# Edits to a minibinder against a Eubacteriales plasmid mobilization protein

Target sequence, possibly a single domain: MAEKDRLRTKKIQVFLTEAEHEFAKDKAKYSGLSMSELVRNLITEGAVIKYEMEGVSDVLKEINKIGTNINQIARKVNERDSVLEDDVEELKMQYEKIFELYINKLMGVE

Starting binder, 72 residues: MASAEEILEDADDFRQALEDMRNDYEEYERIAEEAARTGSAELFREALAVVNRGYDDTKARAQRLFERLRRR

Co-folded model of the target and the binder:
């Protein structure tokens, strides 16, 4: 049971428009990849791209919450005219969640 | 409407925006910890301004990528 590239025994065929074919050809040249390497990477990233769309939406939702949290923290600090360690820590957890989502959703690591 | 090249460019731009956002948070953390040590609400407001500016920029770049993907 080989675990390397020499086990590539399956083929797919697709029809492309002329524009699609030229784009793929140019992309392969620009990337320094063979057409087969490009297609394999896109198939892998294609699944990640679909997941990245959901991941982008999830990250965008968390980014929107950051703006709300910044305003809430600013109001509290302005009213007290002082800063607490908990105020600093609150924003930290929100940012950590965004970067966790970025790693898990957009980079394809779970 | 959106070409694959434009989508890939916007995806890379969004990835870069997240890295910039990480850098902004690190700057925020430095300033905010000093603000807490000195009890300076004014310094803390400066720290919040750093991340607030970066947040708006990252949001805009994320929205552009999302719109490109939706309109594909």
């Amino acid at each position: 049971m080989a675990e390397k590239d020499r086990l590539r025994t399956k083929k797919i065929q697709v029809f492309l428009t002329e524009a699609e074919h030229e784009f793929a050809k140019d992309k392969a040249k620009y990337s320094g990849l063979s057409m087969s390497e490009l297609v394999r990477n896109l198939i892998t990233e294609g699944a990640v791209i679909k997941y990245e769309m959901e991941g982008v939406s999830d990250v965008l939702k968390e980014i929107n919450k950051i703006g709300t949290n910044i305003n809430q923290i600013a109001r509290k600090v302005n009213e007290r005219d002082s800063v607490l360690e908990d105020d600093v820590e609150e924003l930290k957890m929100q940012y950590e969640k965004i970067f966790e989502l970025y790693i898990n959703k957009l980079m394809g690591v779970e | 409407m959106a070409s694959a090249e434009e989508i890939l460019e916007d995806a890379d731009d969004f990835r870069q925006a997240l890295e910039d956002m990480r850098n902004d948070y690190e700057e925020y953390e430095r300033i905010a910890e000093e603000a807490a040590r000195t009890g300076s609400a004014e310094l803390f407001r400066e720290a919040l301004a750093v991340v607030n500016r970066g947040y708006d920029d990252t949001k805009a770049r994320a929205q552009r990528l999302f719109e490109r993907l939706r309109r594909r």

The site ran along two target helices, roughly Met53 to Asn78 and Glu85 to Leu106, and the loop between them. It was largely hydrophobic, with polar and charged residues interspersed, and the binder laid two helices against it. All structures and outcomes here were computed rather than measured, so the predicted effects on binding may not hold.

Below, edited residues are the binder's, and the residues they touched are the target's. The starting design was the first running best.

Step 1. The edits were Glu19→Phe, Phe44→Gln, Arg45→Lys and Ala62→Ser. Phe44 had nestled among Ile73, Val77, Val83, Asp87 and Val88, while Glu19 grazed Tyr102, Arg45 hydrogen-bonded to Asn78 and Ala62 met Leu60. The variant was far inferior by the score. It had no reliable pose, perhaps because polar glutamine suited that mostly hydrophobic cluster poorly.

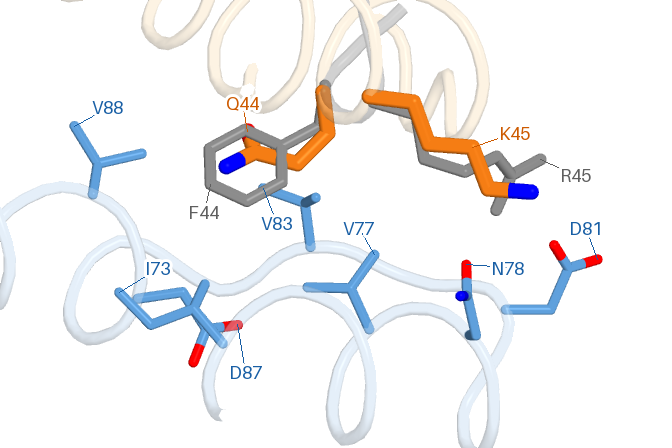
Phe44→Gln and Arg45→Lys, old side chains gray and new ones orange, with target Ile73, Val77, Asn78 and Val88 in blue. Only one of the repeated predictions is pictured each time, with dashes for its possible hydrogen bonds; the text goes by what most predictions agree on, which may be fewer bonds.

Step 2. Tyr55→Asp and Lys59→Arg changed the middle of the second helix, where Tyr55 had covered Ile66 and Gly67, and Lys59 had hydrogen-bonded to Asn64. Superior by the score, this design became the running best. Asp55 hydrogen-bonded to Tyr95, while Arg59 kept the Asn64 bond and lay along Leu60 and Ile63. Either the new bond or arginine's longer reach may have helped.

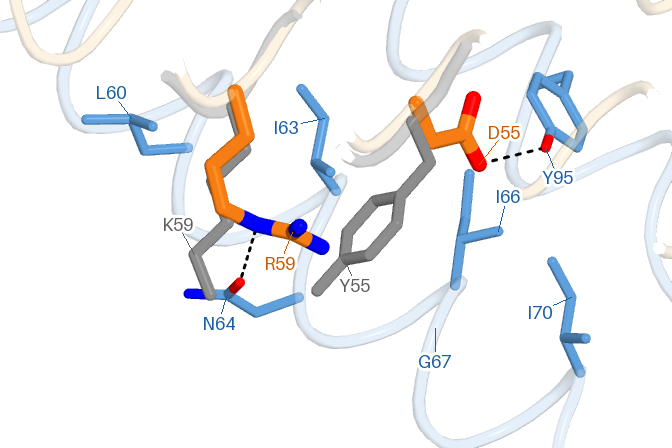
Tyr55→Asp and Lys59→Arg with target Leu60, Ile63, Asn64 and Tyr95.

Step 3. Ala62→Arg and Leu69→Val replaced an alanine resting on Leu60 and a leucine against Glu52 and Met53. By the score, the pair was far inferior. No dependable pose emerged; arginine may have crowded Leu60, or valine fallen short of Met53.

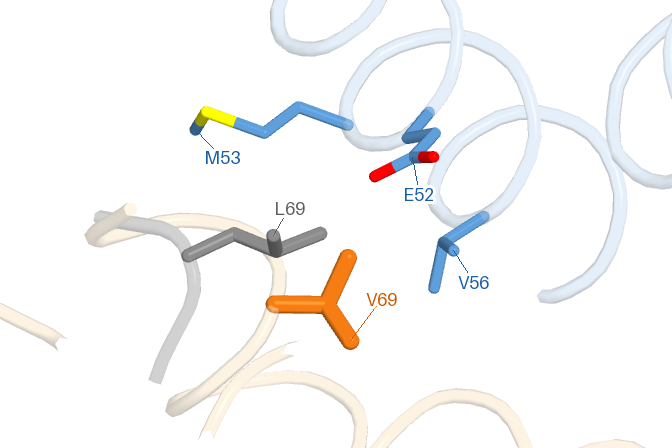
Leu69→Val with target Glu52, Met53 and Val56.

Step 4. Glu19→Leu came with Arg59→Met. Glu19 had skimmed Tyr102, and Arg59 had engaged Leu60, Ile63 and Asn64. The result was about level by the score, and neither edit was kept. Leu19 made no lasting contact. Met59 retained the packing without the Asn64 hydrogen bond, suggesting that this bond was dispensable.

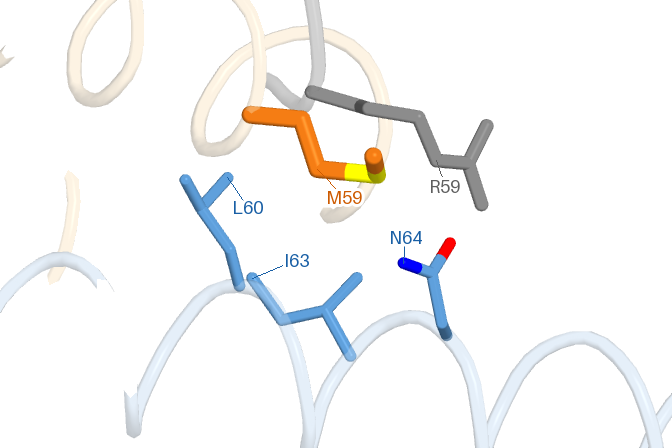
Arg59→Met with target Leu60, Ile63 and Asn64.

Step 5. The first helix received Leu18→Gly, Arg22→Leu, Tyr25→Leu and Glu29→Gln. Leu18 had touched Tyr102, Arg22 had met Phe99, Tyr25 had lain on Lys92 and Tyr95, and Glu29 had brushed Lys92. This set proved far inferior by the score. The binder could not be placed with confidence, plausibly because glycine loosened the helix and the smaller side chains covered less of the target's aromatic rings.

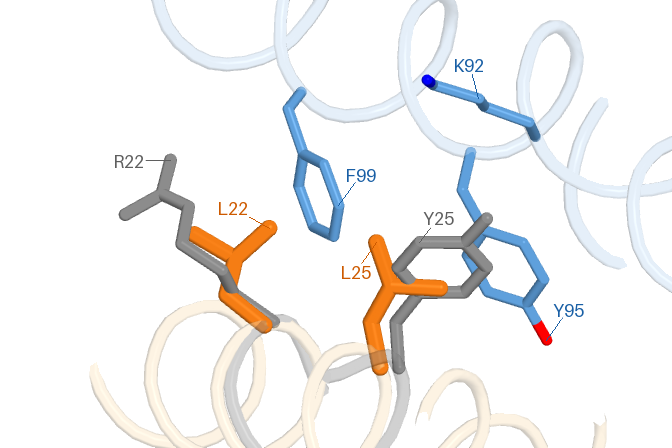
Tyr25→Leu and Arg22→Leu with target Lys92, Tyr95 and Phe99.

Step 6. Arg15→Val, Leu18→Ser, Tyr28→Asn and Phe66→Met were combined. Arg15 had reached Tyr102 and Met107, Leu18 had met Tyr102, and Phe66 had covered Met53 and Val56. Tyr28 had leaned on Leu91 and hydrogen-bonded to the Val88 backbone. The score rated the variant far inferior. In a shifted pose, Met66 kept both partners, but Val15 and Ser18 made only glancing contacts and Asn28 no steady one, pointing to losses along the first helix.

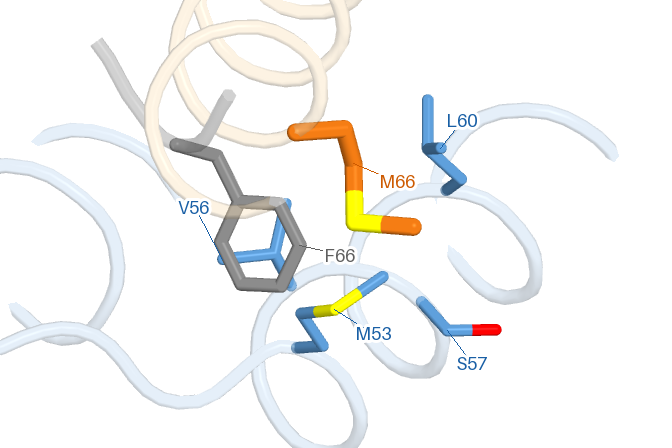
Phe66→Met with target Met53, Val56 and Leu60.

Step 7. The edits were Phe14→Trp, Arg15→Tyr, Asp55→Ser and Gln63→Asn. Phe14 had bridged Val56, Val59 and Leu106, Arg15 had touched Tyr102 and Met107, Asp55 had bonded to Tyr95, and Gln63 had met Leu60. The outcome was far inferior by the score. The binder moved: Trp14 lay on Tyr102 and Leu106, Tyr15 had no stable partner, and Ser55 and Asn63 scarcely reached the target. Tryptophan may have been too large for phenylalanine's niche.

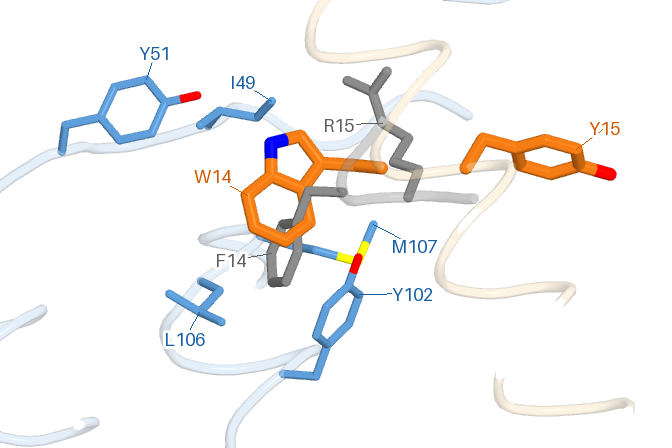
Phe14→Trp and Arg15→Tyr with target Tyr102, Leu106 and Met107.

Step 8. Glu29→Lys, Ala36→Glu, Phe44→Ile and Leu48→Phe came together. Glu29 had grazed Lys92, and Ala36 had grazed Val83, Glu85 and Val88. Phe44 had filled its cluster, and Leu48 had rested on Ile70 and Ala74. Far inferior by the score, the design had no trustworthy pose. Reshaping two packed side chains, or putting an acid near target Glu85, could have been responsible.

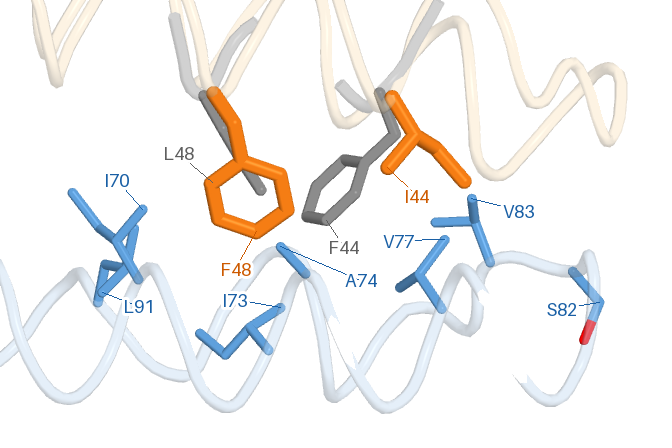
Leu48→Phe and Phe44→Ile with target Ile70, Ile73, Ala74 and Val77.

Step 9. Glu33→Ile removed a negative charge near target Glu89, and Ala41→Tyr enlarged a residue touching Asp81. The pair was far inferior by the score. The binder adopted a different pose, with Ile33 on Met53 at the site's other end and Tyr41 lacking a steady partner. Tyrosine may have been too bulky beside the target's loop.

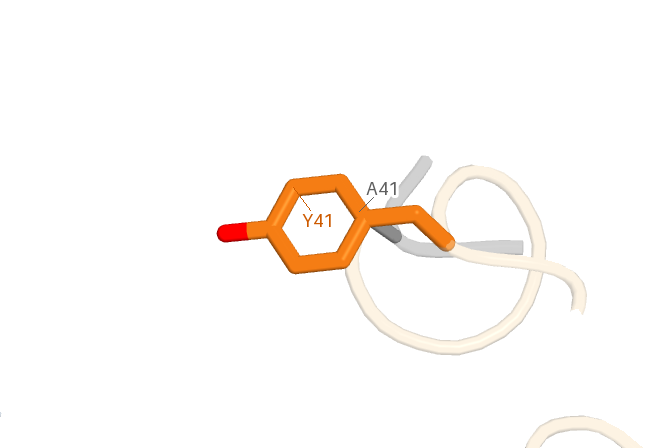
Ala41→Tyr, with no target residue near enough to draw.

Step 10. Ala32→Arg and Leu65→Ala altered the residues against Val88 and Val56, respectively. By the score, the result was far inferior. Its pose was uncertain, but arginine probably fitted alanine's space poorly, and trimming leucine likely sacrificed hydrophobic contact.

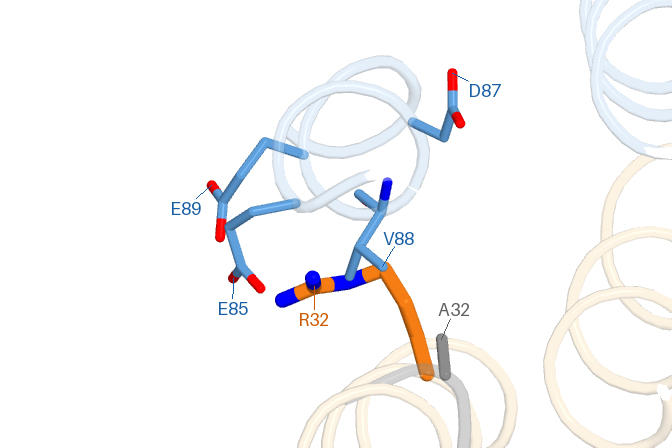
Ala32→Arg with target Glu85, Asp87, Val88 and Glu89.

Step 11. Met21→Asn accompanied Leu65→Val. Met21 had lain against Tyr95 and Ile98, and Leu65 against Val56. This variant came out far inferior by the score. No convincing pose was found, possibly because burying a polar amide among hydrophobic groups was costly.

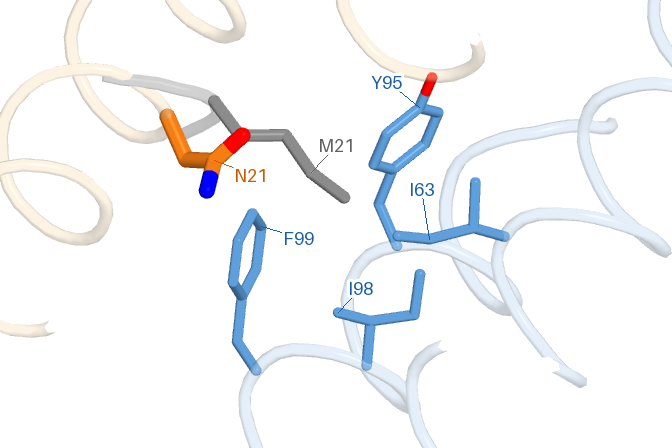
Met21→Asn with target Ile63, Tyr95, Ile98 and Phe99.

Step 12. Leu8→Tyr, Leu18→Val, Phe44→Ile and Asp55→Glu were made together. Leu8 had lacked a regular partner, Leu18 had met Tyr102, Phe44 had occupied its cluster, and Asp55 had bonded to Tyr95. The combination was far inferior by the score. There was no reliable pose to explain why, though valine and isoleucine branch near the backbone and may have reached too little of the target.

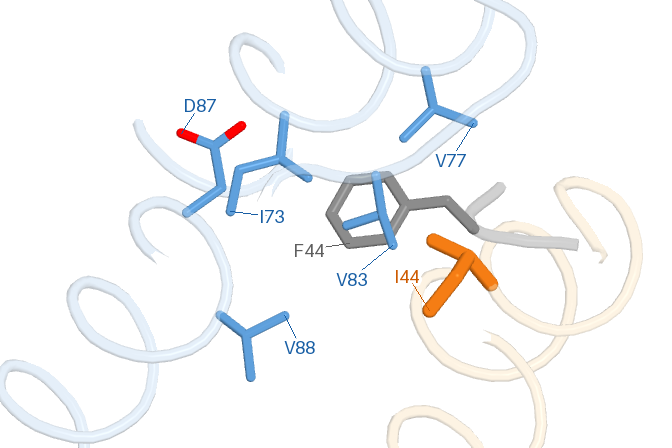
Phe44→Ile with target Ile73, Val77, Val83 and Val88.

Step 13. The edits were Tyr25→Trp, Glu29→Asp, Phe44→Leu and Leu69→Asn. Tyr25 had covered Lys92 and Tyr95, Glu29 had brushed Lys92, Phe44 had sat in its cluster, and Leu69 had touched Glu52 and Met53. The score marked the design as far inferior. Trp25 reached Ile66, Leu91 and Tyr95, Asp29 still brushed Lys92, and Asn69 met Met53. Leu44 held only Val77 and Val83, so an underfilled cluster was one likely cost.

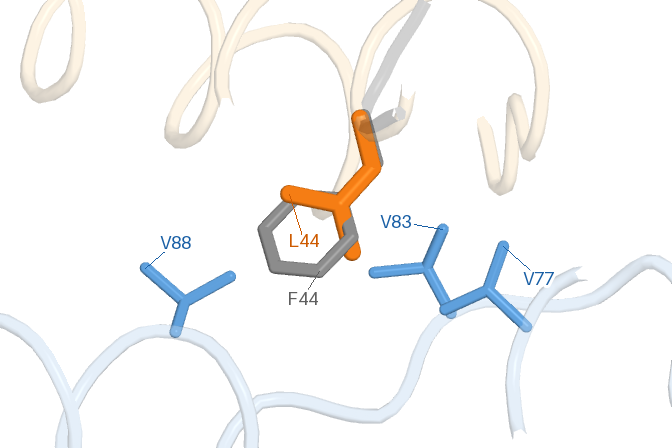
Phe44→Leu with target Val77, Val83 and Val88.

Step 14. Leu18→Gln, Tyr25→Arg, Ala36→Gly and Ala41→Asp were combined. Leu18 had met Tyr102, Tyr25 had covered Lys92 and Tyr95, Ala36 had skimmed the area around Glu85, and Ala41 had touched Asp81. The variant was far inferior by the score. It had no dependable pose, and repulsion may have contributed, with Arg25 near target Lys92 and Asp41 near target Asp81.

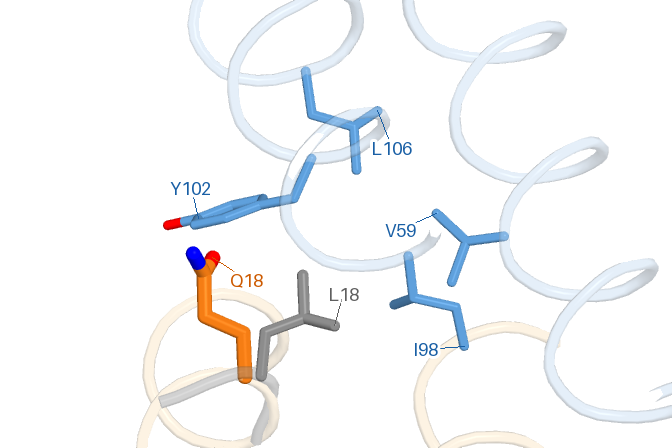
Leu18→Gln with target Val59, Ile98, Tyr102 and Leu106.

Step 15. Glu5→Tyr, Glu19→Trp, Arg22→Leu and Ala62→Pro came together. Glu5 had made no lasting contact, Glu19 had grazed Tyr102, Arg22 had lain on Phe99, and Ala62 on Leu60. By the score, this set was far inferior. Its placement was unresolved, and proline probably disrupted the second helix.

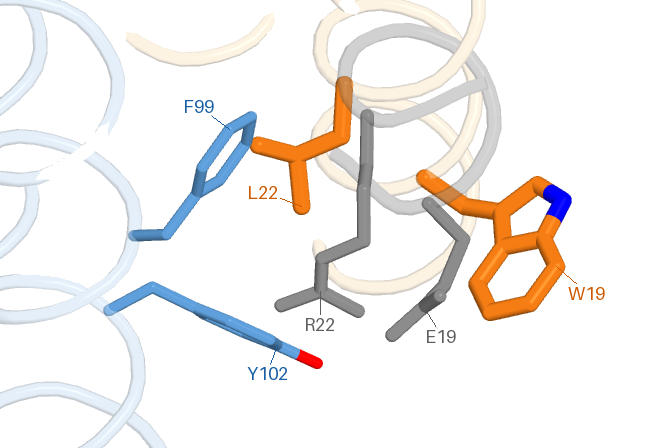
Arg22→Leu and Glu19→Trp with target Phe99 and Tyr102.

Step 16. Ala32→Leu and Gln63→Glu changed residues resting on Val88 and Leu60, respectively. The pair proved far inferior by the score. Leu32 touched Val88, Leu91 and Lys92, but the pose shifted and Glu63 scarcely met Leu60. Binder Phe14 lost Val59 and binder Met21 lost Ile98, so added bulk may have disturbed distant packing.

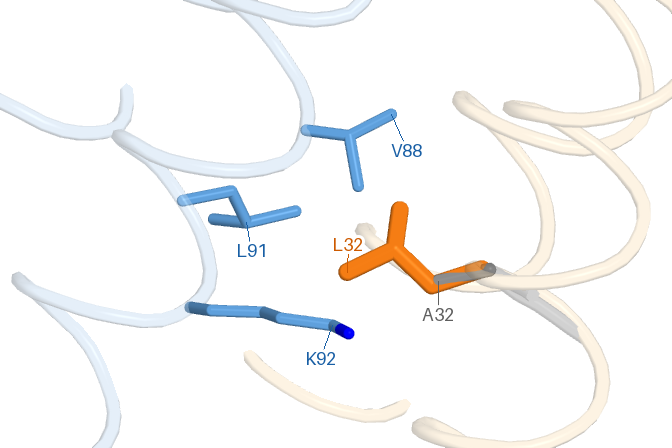
Ala32→Leu with target Val88, Leu91 and Lys92.

Step 17. The edits were Met21→Phe, Glu29→Asp, Ala41→Val and Arg45→Gln. Met21 had touched Tyr95 and Ile98, Glu29 had grazed Lys92, Ala41 had met Asp81, and Arg45 had hydrogen-bonded to Asn78. The design was superior by the score and became the running best. Phe21 added Ile66, Val41 added Val77 and Ser82, and Asp29 only brushed Val88. Gln45 kept the Asn78 bond and made another to the Ala74 backbone. Fuller packing and the extra bond probably helped, though no edit was tested alone.

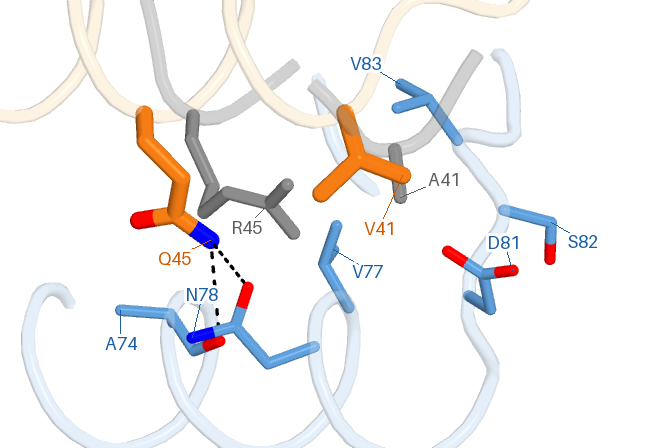
Ala41→Val and Arg45→Gln with target Ala74, Val77, Asn78, Asp81 and Ser82.

The overall best came from step 17 and was far superior to the start by the score. It carried Met21→Phe, Glu29→Asp, Ala41→Val, Arg45→Gln, Tyr55→Asp and Lys59→Arg, and its interface was confidently predicted.

Final binder: MASAEEILEDADDFRQALEDFRNDYEEYDRIAEEAARTGSVELFQEALAVVNRGDDDTRARAQRLFERLRRR

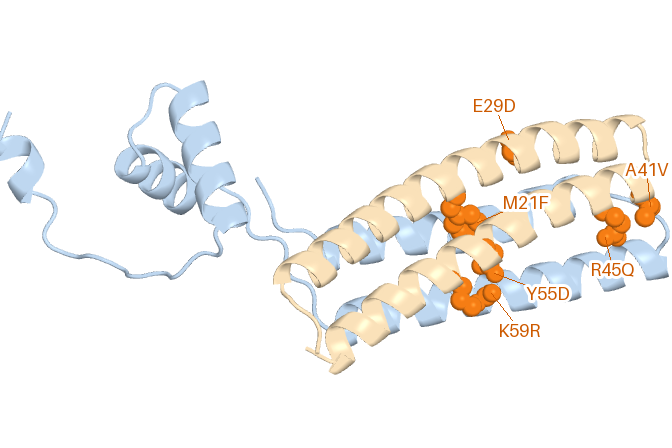
The final complex, target pale blue and binder pale orange, with side chains that differ from the start as orange spheres.

The predictions favored a long hydrophobic face across both binder helices, although grouped edits left each position's role an inference. On the first helix, that meant Phe14, Leu18, Phe21 and Tyr25 along the target's Tyr95 to Leu106 stretch, Tyr28 on Leu91, and a small Ala32 against Val88. On the second, it meant aromatic Phe44 in the cluster around target Val77, Leu48 on Ile70, a small Ala62 against Leu60, and large nonpolar residues at 65, 66 and 69 over Met53 and Val56.

They also favored a compact valine at binder position 41 and a hydrogen-bonding glutamine at 45. Position 59 seemed to need a long side chain more than a charge. Aspartate was favored at 55, though in the final model it lay against Ile63 and Ile66 without its Tyr95 bond. The predictions disfavored designs that shrank the hydrophobic anchors or made them polar, enlarged binder Ala32 or Ala62, introduced like charges across the interface, or put glycine or proline into a helix.